User: The target is damage-inducible protein DinB: MINQSLLPELKHEAASTRKMLERVPFDKWSWKPHEKSMSLGDLATHVADLVNWTAFTIGTDEINWAEFKYNPPVPNSTEDLVAIAQKNEDASIAAMEAASDAQLMQPWTMRNGEAVFFTMPRVAVIRTFAMNHLVHHRGQLSVYLRLLGVPVPGMYGPTADES

The starting nanobody, numbered sequentially along its chain, is: QVQLQESGGGLVQPGGSLRLSCAASGFDLIKYMMSWVRQAPGEGREWVSFIMAGDDTAYYADSVKGRFTIARDNVKNTLYLLMDSLKSDDTAVYYCAKLGSLGFADSTSYWGQGTQVTVSS

Modelled complex:
């Protein structure tokens, strides 16, 4: 039920994210639009890794930053970046396909040691920290591409560069 | 080498204001979730606020919502906690913490040494 409503959205957003990441010019990896902004490479990598939050949230009961170890791949090309995103996409789709309503309604906790930041249903964590933040940062990435003179792919409709 | 150095604590009257600073070195603040945590005497550590990696989206504990503001200056690589309308219940040691992000290489959390805030009449 819940996964049947989220799965088409997840698949659509994943395909859209891949289209955007394919356009990232690796020779501009360290470029920033402003001194206070993330670099293109940091933002693009963040977008690719946000896709992983769905699978991680379904597959765990919590994140404890005091114990959490994660060594993400460092992209050496735009092709590597897209491969990272595709791996995360595949994992998230598979996890959502297998997720029951009961699992998605179970509480999930973010904490650092004994300091609990929040506890909320997995579906709420996925909505807030995976899907909404992905779309937000991907929107930022489209502006980066525009500023760099790179054609911006269509997302929810045509762009000046695509119909 | 990751270092977090808090400052700006002190003694203040109820209803007063303080600004805490957390100078960070060894990493780029914008790449990580950052947080403020406090510990009152004889209590466990209580989460105060965190700010998301890559933007200024911020979250607050109910006990401080509307009174405290977390902010960062990515040029100075410094995290802030602006505290208004202070109450005696806000008396605690305040810690800055670097959290992880699923998108970055170093997910290990780090804590500063803390800065004392005392609210007394």
């Amino acid at each position: 039920m819940i996964n049947q409503s989220l799965l088409p959205e997840l698949k659509h957003e994943a395909a859209s994210t891949r289209k955007m990441l394919e356009r990232v010019p690796f020779d501009k990896w360290s470029w920033k639009p402003h001194e206070k902004s993330m670099s293109l490479g940091d933002l693009a990598t963040h977008v690719a890794d946000l896709v992983n939050w769905t699978a991680f949230t379904i597959g765990t009961d919590e994140i404890n930053w005091a114990e959490f170890k994660y060594n993400p791949p460092v992209p050496n090309s735009t092709e590597d970046l897209v491969a990272i995103a595709q791996k995360n996409e595949d994992a998230s789709i598979a996890a959502m396909e297998a997720a029951s309503d009961a699992q998605l309604m179970q509480p999930w906790t973010m904490r650092n040691g004994e300091a609990v930041f929040f506890t909320m249903p997995r579906v709420a964590v996925i909505r807030t920290f995976a899907m909404n933040h992905l779309v937000h940062h991907r929107g930022q990435l489209s502006v980066y591409l525009r500023l760099l003179g790179v054609p911006v792919p269509g997302m929810y409709g045509p762009t000046a560069d695509e119909s | 080498q990751v270092q977090l150095q808090e400052s700006g604590g002190g003694l203040v009257q109820p209803g007063g204001s303080l600004r805490l600073s957390c100078a960070a070195s060894g990493f780029d603040l914008i790449k990580y979730m950052m947080s403020w945590v406090r510990q009152a005497p004889g209590e466990g550590r209580e989460w105060v606020s965190f700010i998301m990696a890559g933007d200024d989206t911020a979250y607050y504990a109910d006990s401080v919502k509307g009174r405290f503001t977390i902010a960062r200056d990515n040029v100075k690589n410094t995290l802030y906690l602006l505290m208004d309308s202070l109450k005696s219940d806000d008396t605690a040691v305040y810690y800055c913490a670097k959290l992880g992000s699923l998108g970055f290489a170093d997910s290990t959390s780090y804590w500063g040494q803390g800065t004392q805030v005392t609210v007394s009449s």

Advisor: The structures and outcomes I describe are computed predictions, plausible but untested by experiment.

User: Round 1 is F104→G/A105→S in CDR3. F104 rests on target M38, D42 and H46, while A105 grazes Y70, N71 and P72. Could you tell me whether this improves predicted affinity?

Advisor: No, predicted affinity is steady, and the starting design remains the running best. Both new residues only brush target Y70 and P72, with S105 also near F68. The ring seems dispensable, unless the serine offsets its loss.

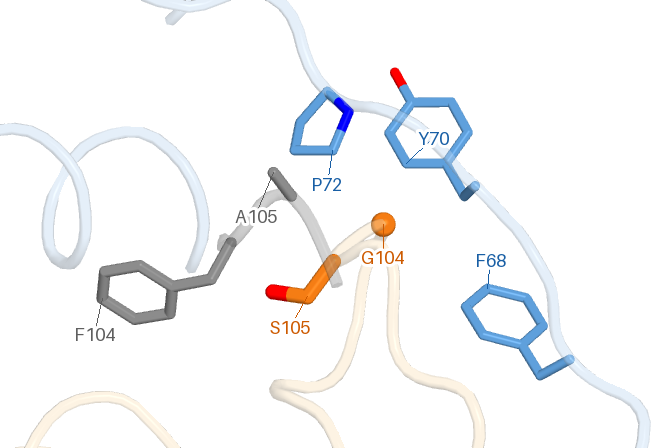
F104→G/A105→S near target F68, Y70 and P72, with the old binder laid onto the new pose, old side chains gray, new ones orange and target residues blue. Only one of the repeated predictions is pictured each time, with dashes for its possible hydrogen bonds; the text follows the consensus of the predictions, so the two can differ.

User: In CDR3, L99 contacts target W65, N112 and F117, and S107 contacts F68. Is modelled binding preserved, improved or reduced following L99→V/S107→P?

Advisor: Greatly reduced in the prediction, so neither is kept. The binder cannot be placed reliably. Valine may be too short, or proline may distort the loop, but their effects cannot be separated.

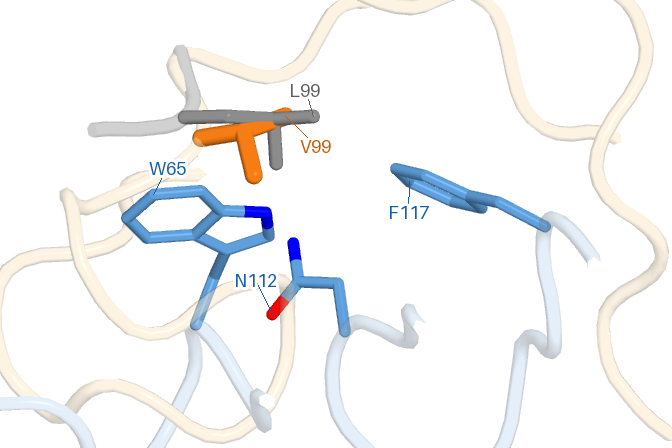
L99→V near target W65, N112 and F117, with the variant laid onto the earlier pose.

User: In CDR1, I30 touches target S37 and M38, and K31 forms a salt bridge with D42. Is I30→L/K31→R predicted to be a poorer binder than the running best?

Advisor: No, it is computed to be about equivalent, and is not adopted. L30 still touches target M38, though not S37, and R31 keeps the salt bridge. These conservative swaps probably preserve the chemistry that matters.

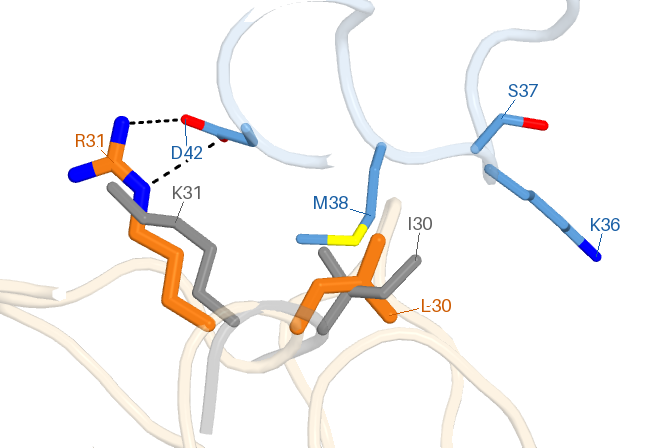
I30→L/K31→R beside target K36, S37, M38 and D42.

User: L102 in CDR3 lies against target W53, F68 and Y70, and its backbone hydrogen-bonds to Y70. I'd welcome your opinion on whether L102→F pushes expected affinity up or down.

Advisor: Up, by the prediction, and the variant becomes the running best. F102 settles against target W53, giving up the F68 and Y70 contacts in this model. A broad aromatic ring probably suits the tryptophan better than leucine does.

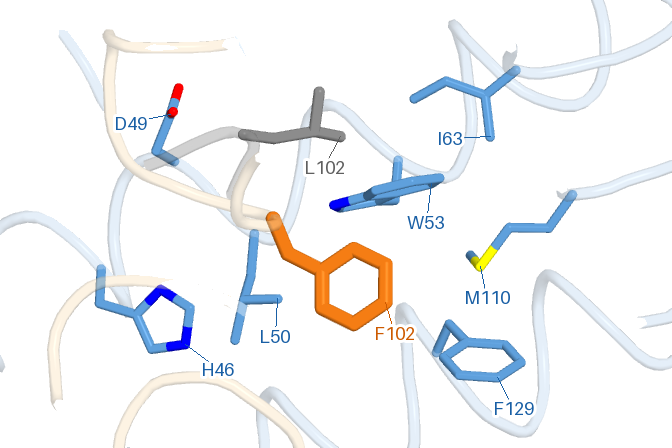
L102→F among target H46, D49, L50, W53, I63, M110 and F129.

User: G54 in CDR2 hardly reaches target M38 and H137. Can you tell me whether G54→N improves or worsens predicted binding?

Advisor: Neither; it looks neutral in the model, so glycine stays. N54 meets both residues and hydrogen-bonds to target H137 and Q140. Binder S107 gains a bond to the target's Y70 backbone, but binder K31 loses its salt bridge. The gains and losses may cancel.

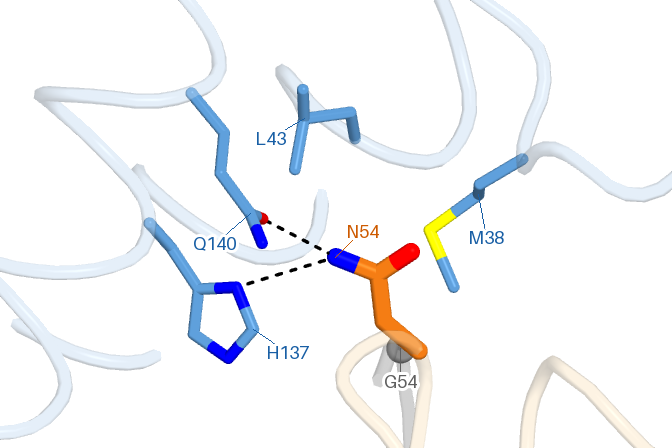
G54→N beside target M38, L43, H137 and Q140.

User: M52 in CDR2 sits against target F129 and H133. Should M52→Y be considered a downgrade from the running best?

Advisor: Yes, a predicted downgrade, so methionine stays. Y52 keeps both contacts and binder S107 gains a hydrogen bond to the target's Y70 backbone, but binder F50 loses target F129. The rigid ring may crowd a patch that flexible methionine shares easily.

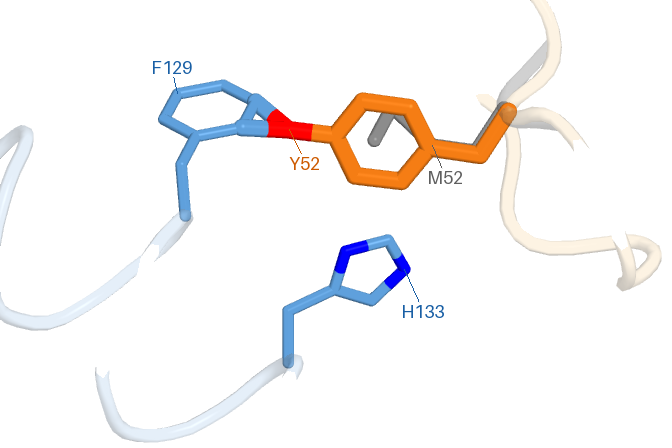
M52→Y beside target F129 and H133.

User: D55 in CDR2 hydrogen-bonds to target H136 and touches H137. Does D55→S improve computed affinity?

Advisor: No, computed affinity drops, and aspartate is retained. S55 only skims target H133, H136 and H137. Serine is shorter and uncharged, so it probably partners these histidines poorly, and a contact gained between binder W47 and target V116 does not compensate.

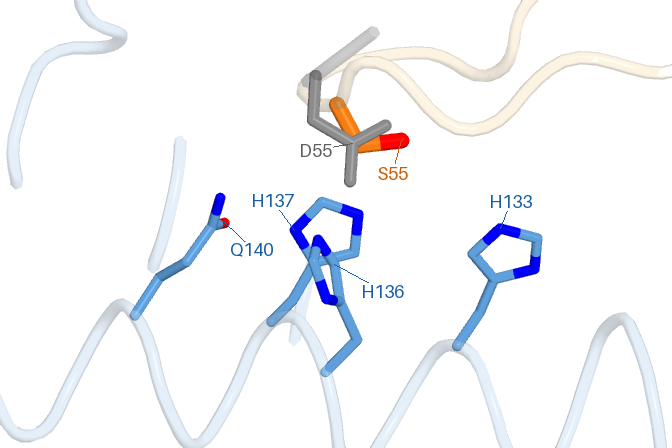
D55→S near target H133, H136, H137 and Q140.

User: Round 8 is G100→L, at a CDR3 glycine that just brushes target W65. Is predicted binding preserved, improved or reduced?

Advisor: Predicted binding is sharply reduced, so glycine stays. No dependable arrangement of the complex emerges. There may be no room for a side chain, or the loop may need a backbone shape that glycine allows.

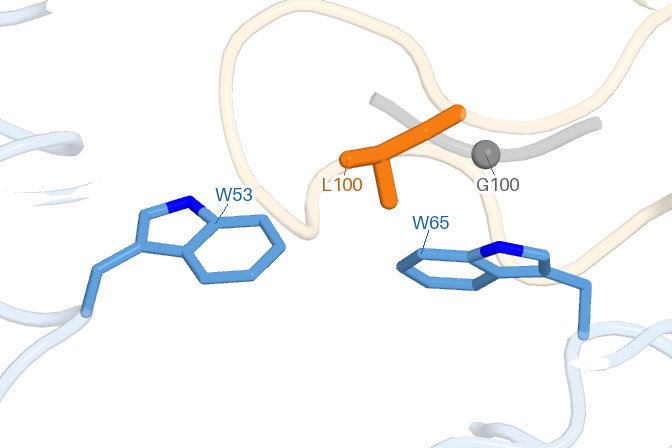
G100→L near target W53 and W65.

User: G103 in CDR3 makes only glancing contact with target T45, H46 and D49. Is G103→S expected to bind more poorly than the running best?

Advisor: No, it is predicted to be a far better binder, and is carried forward. S103 nestles against target D49 and hydrogen-bonds to it. Binder S107 also bonds to the target's Y70 backbone, while binder F104 leaves target H46. A small hydroxyl meeting the carboxylate is the likely benefit.

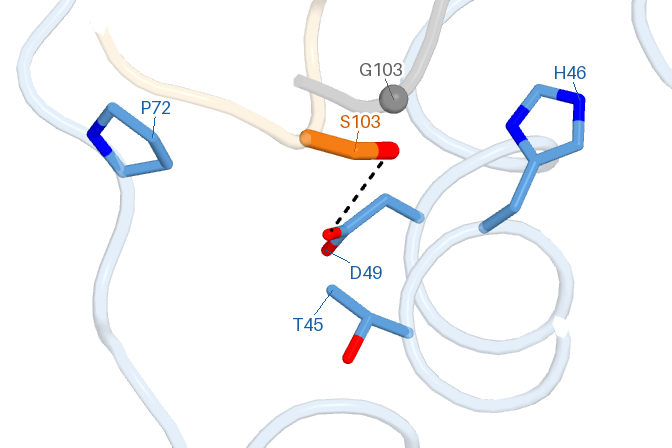
G103→S beside target T45, H46, D49 and P72.

User: With that serine bonded to target D49, does S103→R push modelled affinity up or down?

Advisor: Far down, in the model, so serine stays. R103 touches target T45 and D49, but bonds to D49 through its backbone and forms no salt bridge. Binder S35 and F50 lose target F117 and M110 respectively. Although binder D28 moves away from the like-charged target D42, arginine's bulk seems to unsettle the interface.

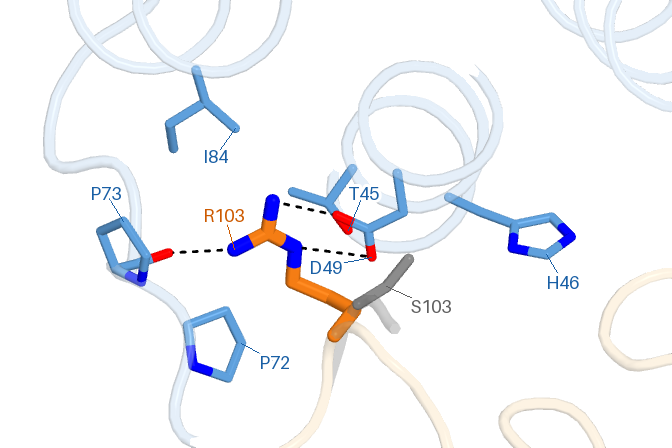
S103→R among target T45, H46, D49, P72, P73 and I84.

User: Binder G54 grazes target M38, H137 and Q140. S109 in CDR3 rests on target W65 and hydrogen-bonds to N112 and the backbones of W65 and A66. Does G54→T/S109→L improve or worsen predicted binding?

Advisor: It worsens predicted binding greatly, and the pair is dropped. The binder finds no trustworthy placement. Losing serine's hydroxyl is a plausible cause, since position 54 tolerates asparagine, but branched threonine could also be responsible.

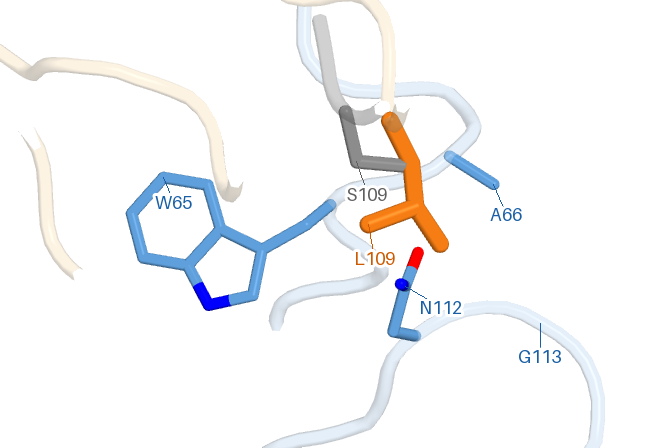
S109→L near target W65, A66, N112 and G113, with the variant laid onto the earlier pose.

User: F50 in CDR2 contacts target M110, F117, F118 and F129. We would like to know whether F50→I counts as a downgrade.

Advisor: No, the prediction is essentially a lateral move, and phenylalanine stays. I50 keeps only target F117, binder M33 loses target M110, and binder D55 loses a hydrogen bond to target H137. The contacts do not explain why this costs so little.

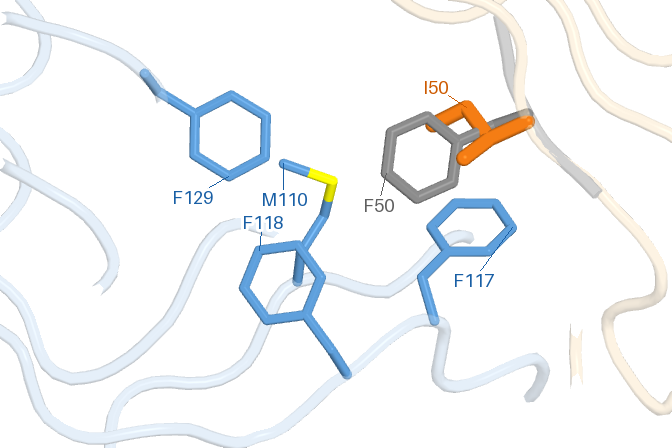
F50→I beside target M110, F117, F118 and F129.

User: M33 in CDR1 lies against target W53 and M110. Could you tell me whether M33→L improves expected affinity?

Advisor: No, expected affinity drops steeply, and the running best stands. L33 touches target W65 instead, and binder F50 also loses target M110. Leucine's shape may steer it away from W53, though it is just as suited to a nonpolar setting.

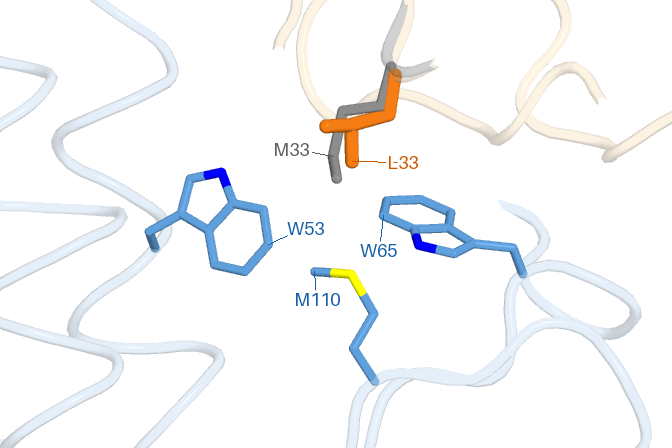
M33→L near target W53, W65 and M110.

User: S107 in CDR3 touches target F68 and Y70 and hydrogen-bonds to the Y70 backbone. Is computed binding preserved, improved or reduced following S107→W?

Advisor: Computed binding is heavily reduced, so serine is retained. The pose is too uncertain to read contacts from. Tryptophan removes the hydroxyl and is probably too large to lie against this target loop.

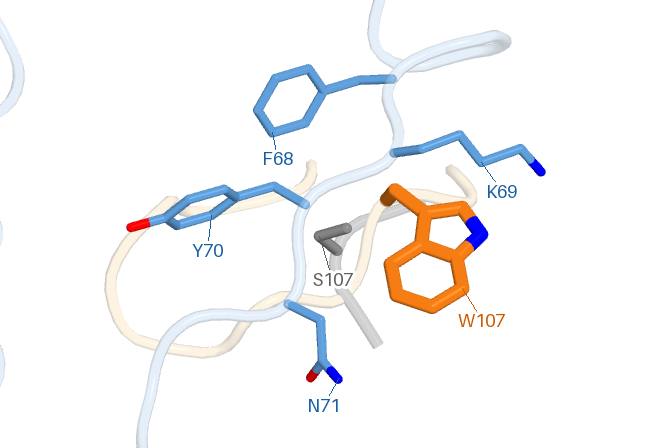
S107→W near target F68, K69, Y70 and N71.

User: Round 15 is M33→I/D106→G. M33 contacts target W53 and M110, while D106 in CDR3 has no lasting partner on the target. Is this variant predicted to be a poorer binder?

Advisor: No, it is predicted to be a better one, and becomes the running best. I33 keeps target W53 but not M110, and G106 still has no consistent contact. Binder R45 gains a backbone hydrogen bond to target E114, and binder Y59 meets target F129. Isoleucine may fit better, or glycine may relax the loop or remove an unhelpful charge, but neither mutation can be credited alone.

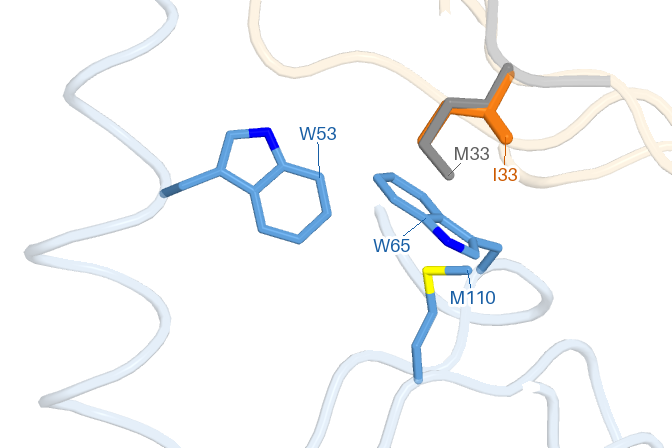
M33→I near target W53, W65 and M110.

User: Binder S103 now simply rests against target D49. In your opinion, does S103→T push predicted affinity up or down?

Advisor: Down, by the prediction, so serine stays. T103 touches target T45, H46 and D49, hydrogen-bonding to the latter two. Binder F102 reaches target I63, binder S107 bonds to the target's F68 backbone, and binder D28 moves away from target D42. However, binder K31 and I33 lose target D42 and W53 respectively. The extra methyl may shift the binder at a cost the new bonds cannot repay.

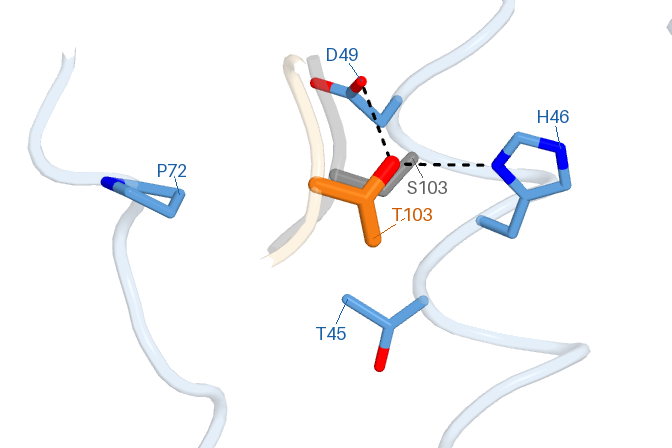
S103→T beside target T45, H46, D49 and P72.

User: S35 in CDR1 touches target F117. Can you tell me whether S35→M improves or worsens modelled binding?

Advisor: It worsens modelled binding by a wide margin and is not kept. M35 reaches target N112 as well as F117, and binder S103 gains target H46. But binder I33 loses target W53, and framework V37 loses target A115 and F117. The longer side chain probably wedges the surfaces apart.

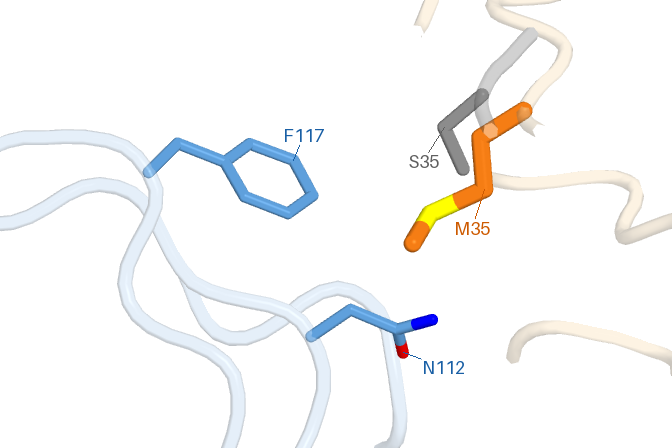
S35→M beside target N112 and F117.

User: Which design is best overall?

Advisor: The one carrying M33→I/L102→F/G103→S/D106→G. It is predicted to bind far better than the start, with a confidently modelled interface.

Its sequence is: QVQLQESGGGLVQPGGSLRLSCAASGFDLIKYIMSWVRQAPGEGREWVSFIMAGDDTAYYADSVKGRFTIARDNVKNTLYLLMDSLKSDDTAVYYCAKLGSFSFAGSTSYWGQGTQVTVSS

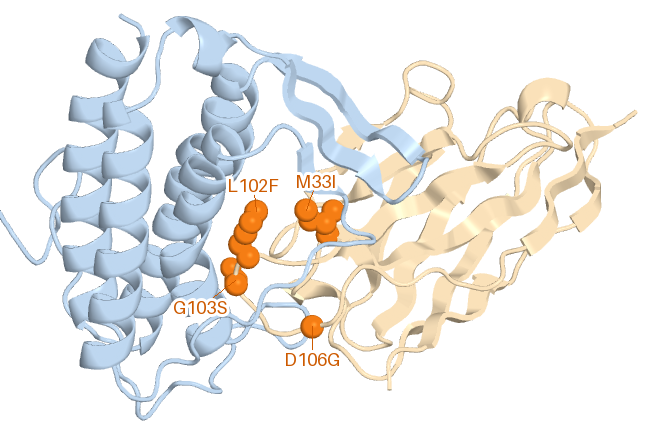
The whole final complex, with the target pale blue, the binder pale orange and side chains that differ from the start as orange spheres.

User: What does this target want from a binder?

Advisor: The predictions favor hydrophobic contact with target W53, from phenylalanine at binder position 102 and isoleucine or methionine at 33, with isoleucine tested only alongside G106. They favor a small, unbranched hydroxyl side chain at 103 facing target D49, aspartate at 55 by target H136 and H137, and flexible methionine at 52 against target F129 and H133.

In the best model, binder S35, V37, W47, F50 and L99 surround target F117, while S109 bonds to target W65, A66 and N112. Keeping L99 and S109 looks prudent, though each is changed only as part of a pair. Binder positions 30, 31, 50, 54, 104 and 105 accept some substitutions without predicted gain.

The predictions disfavor added bulk at binder 35, 100 and 107, threonine or arginine at 103, leucine at 33, tyrosine at 52 and serine at 55. Extra local contacts tend not to help when they displace existing ones around target W53 and F117.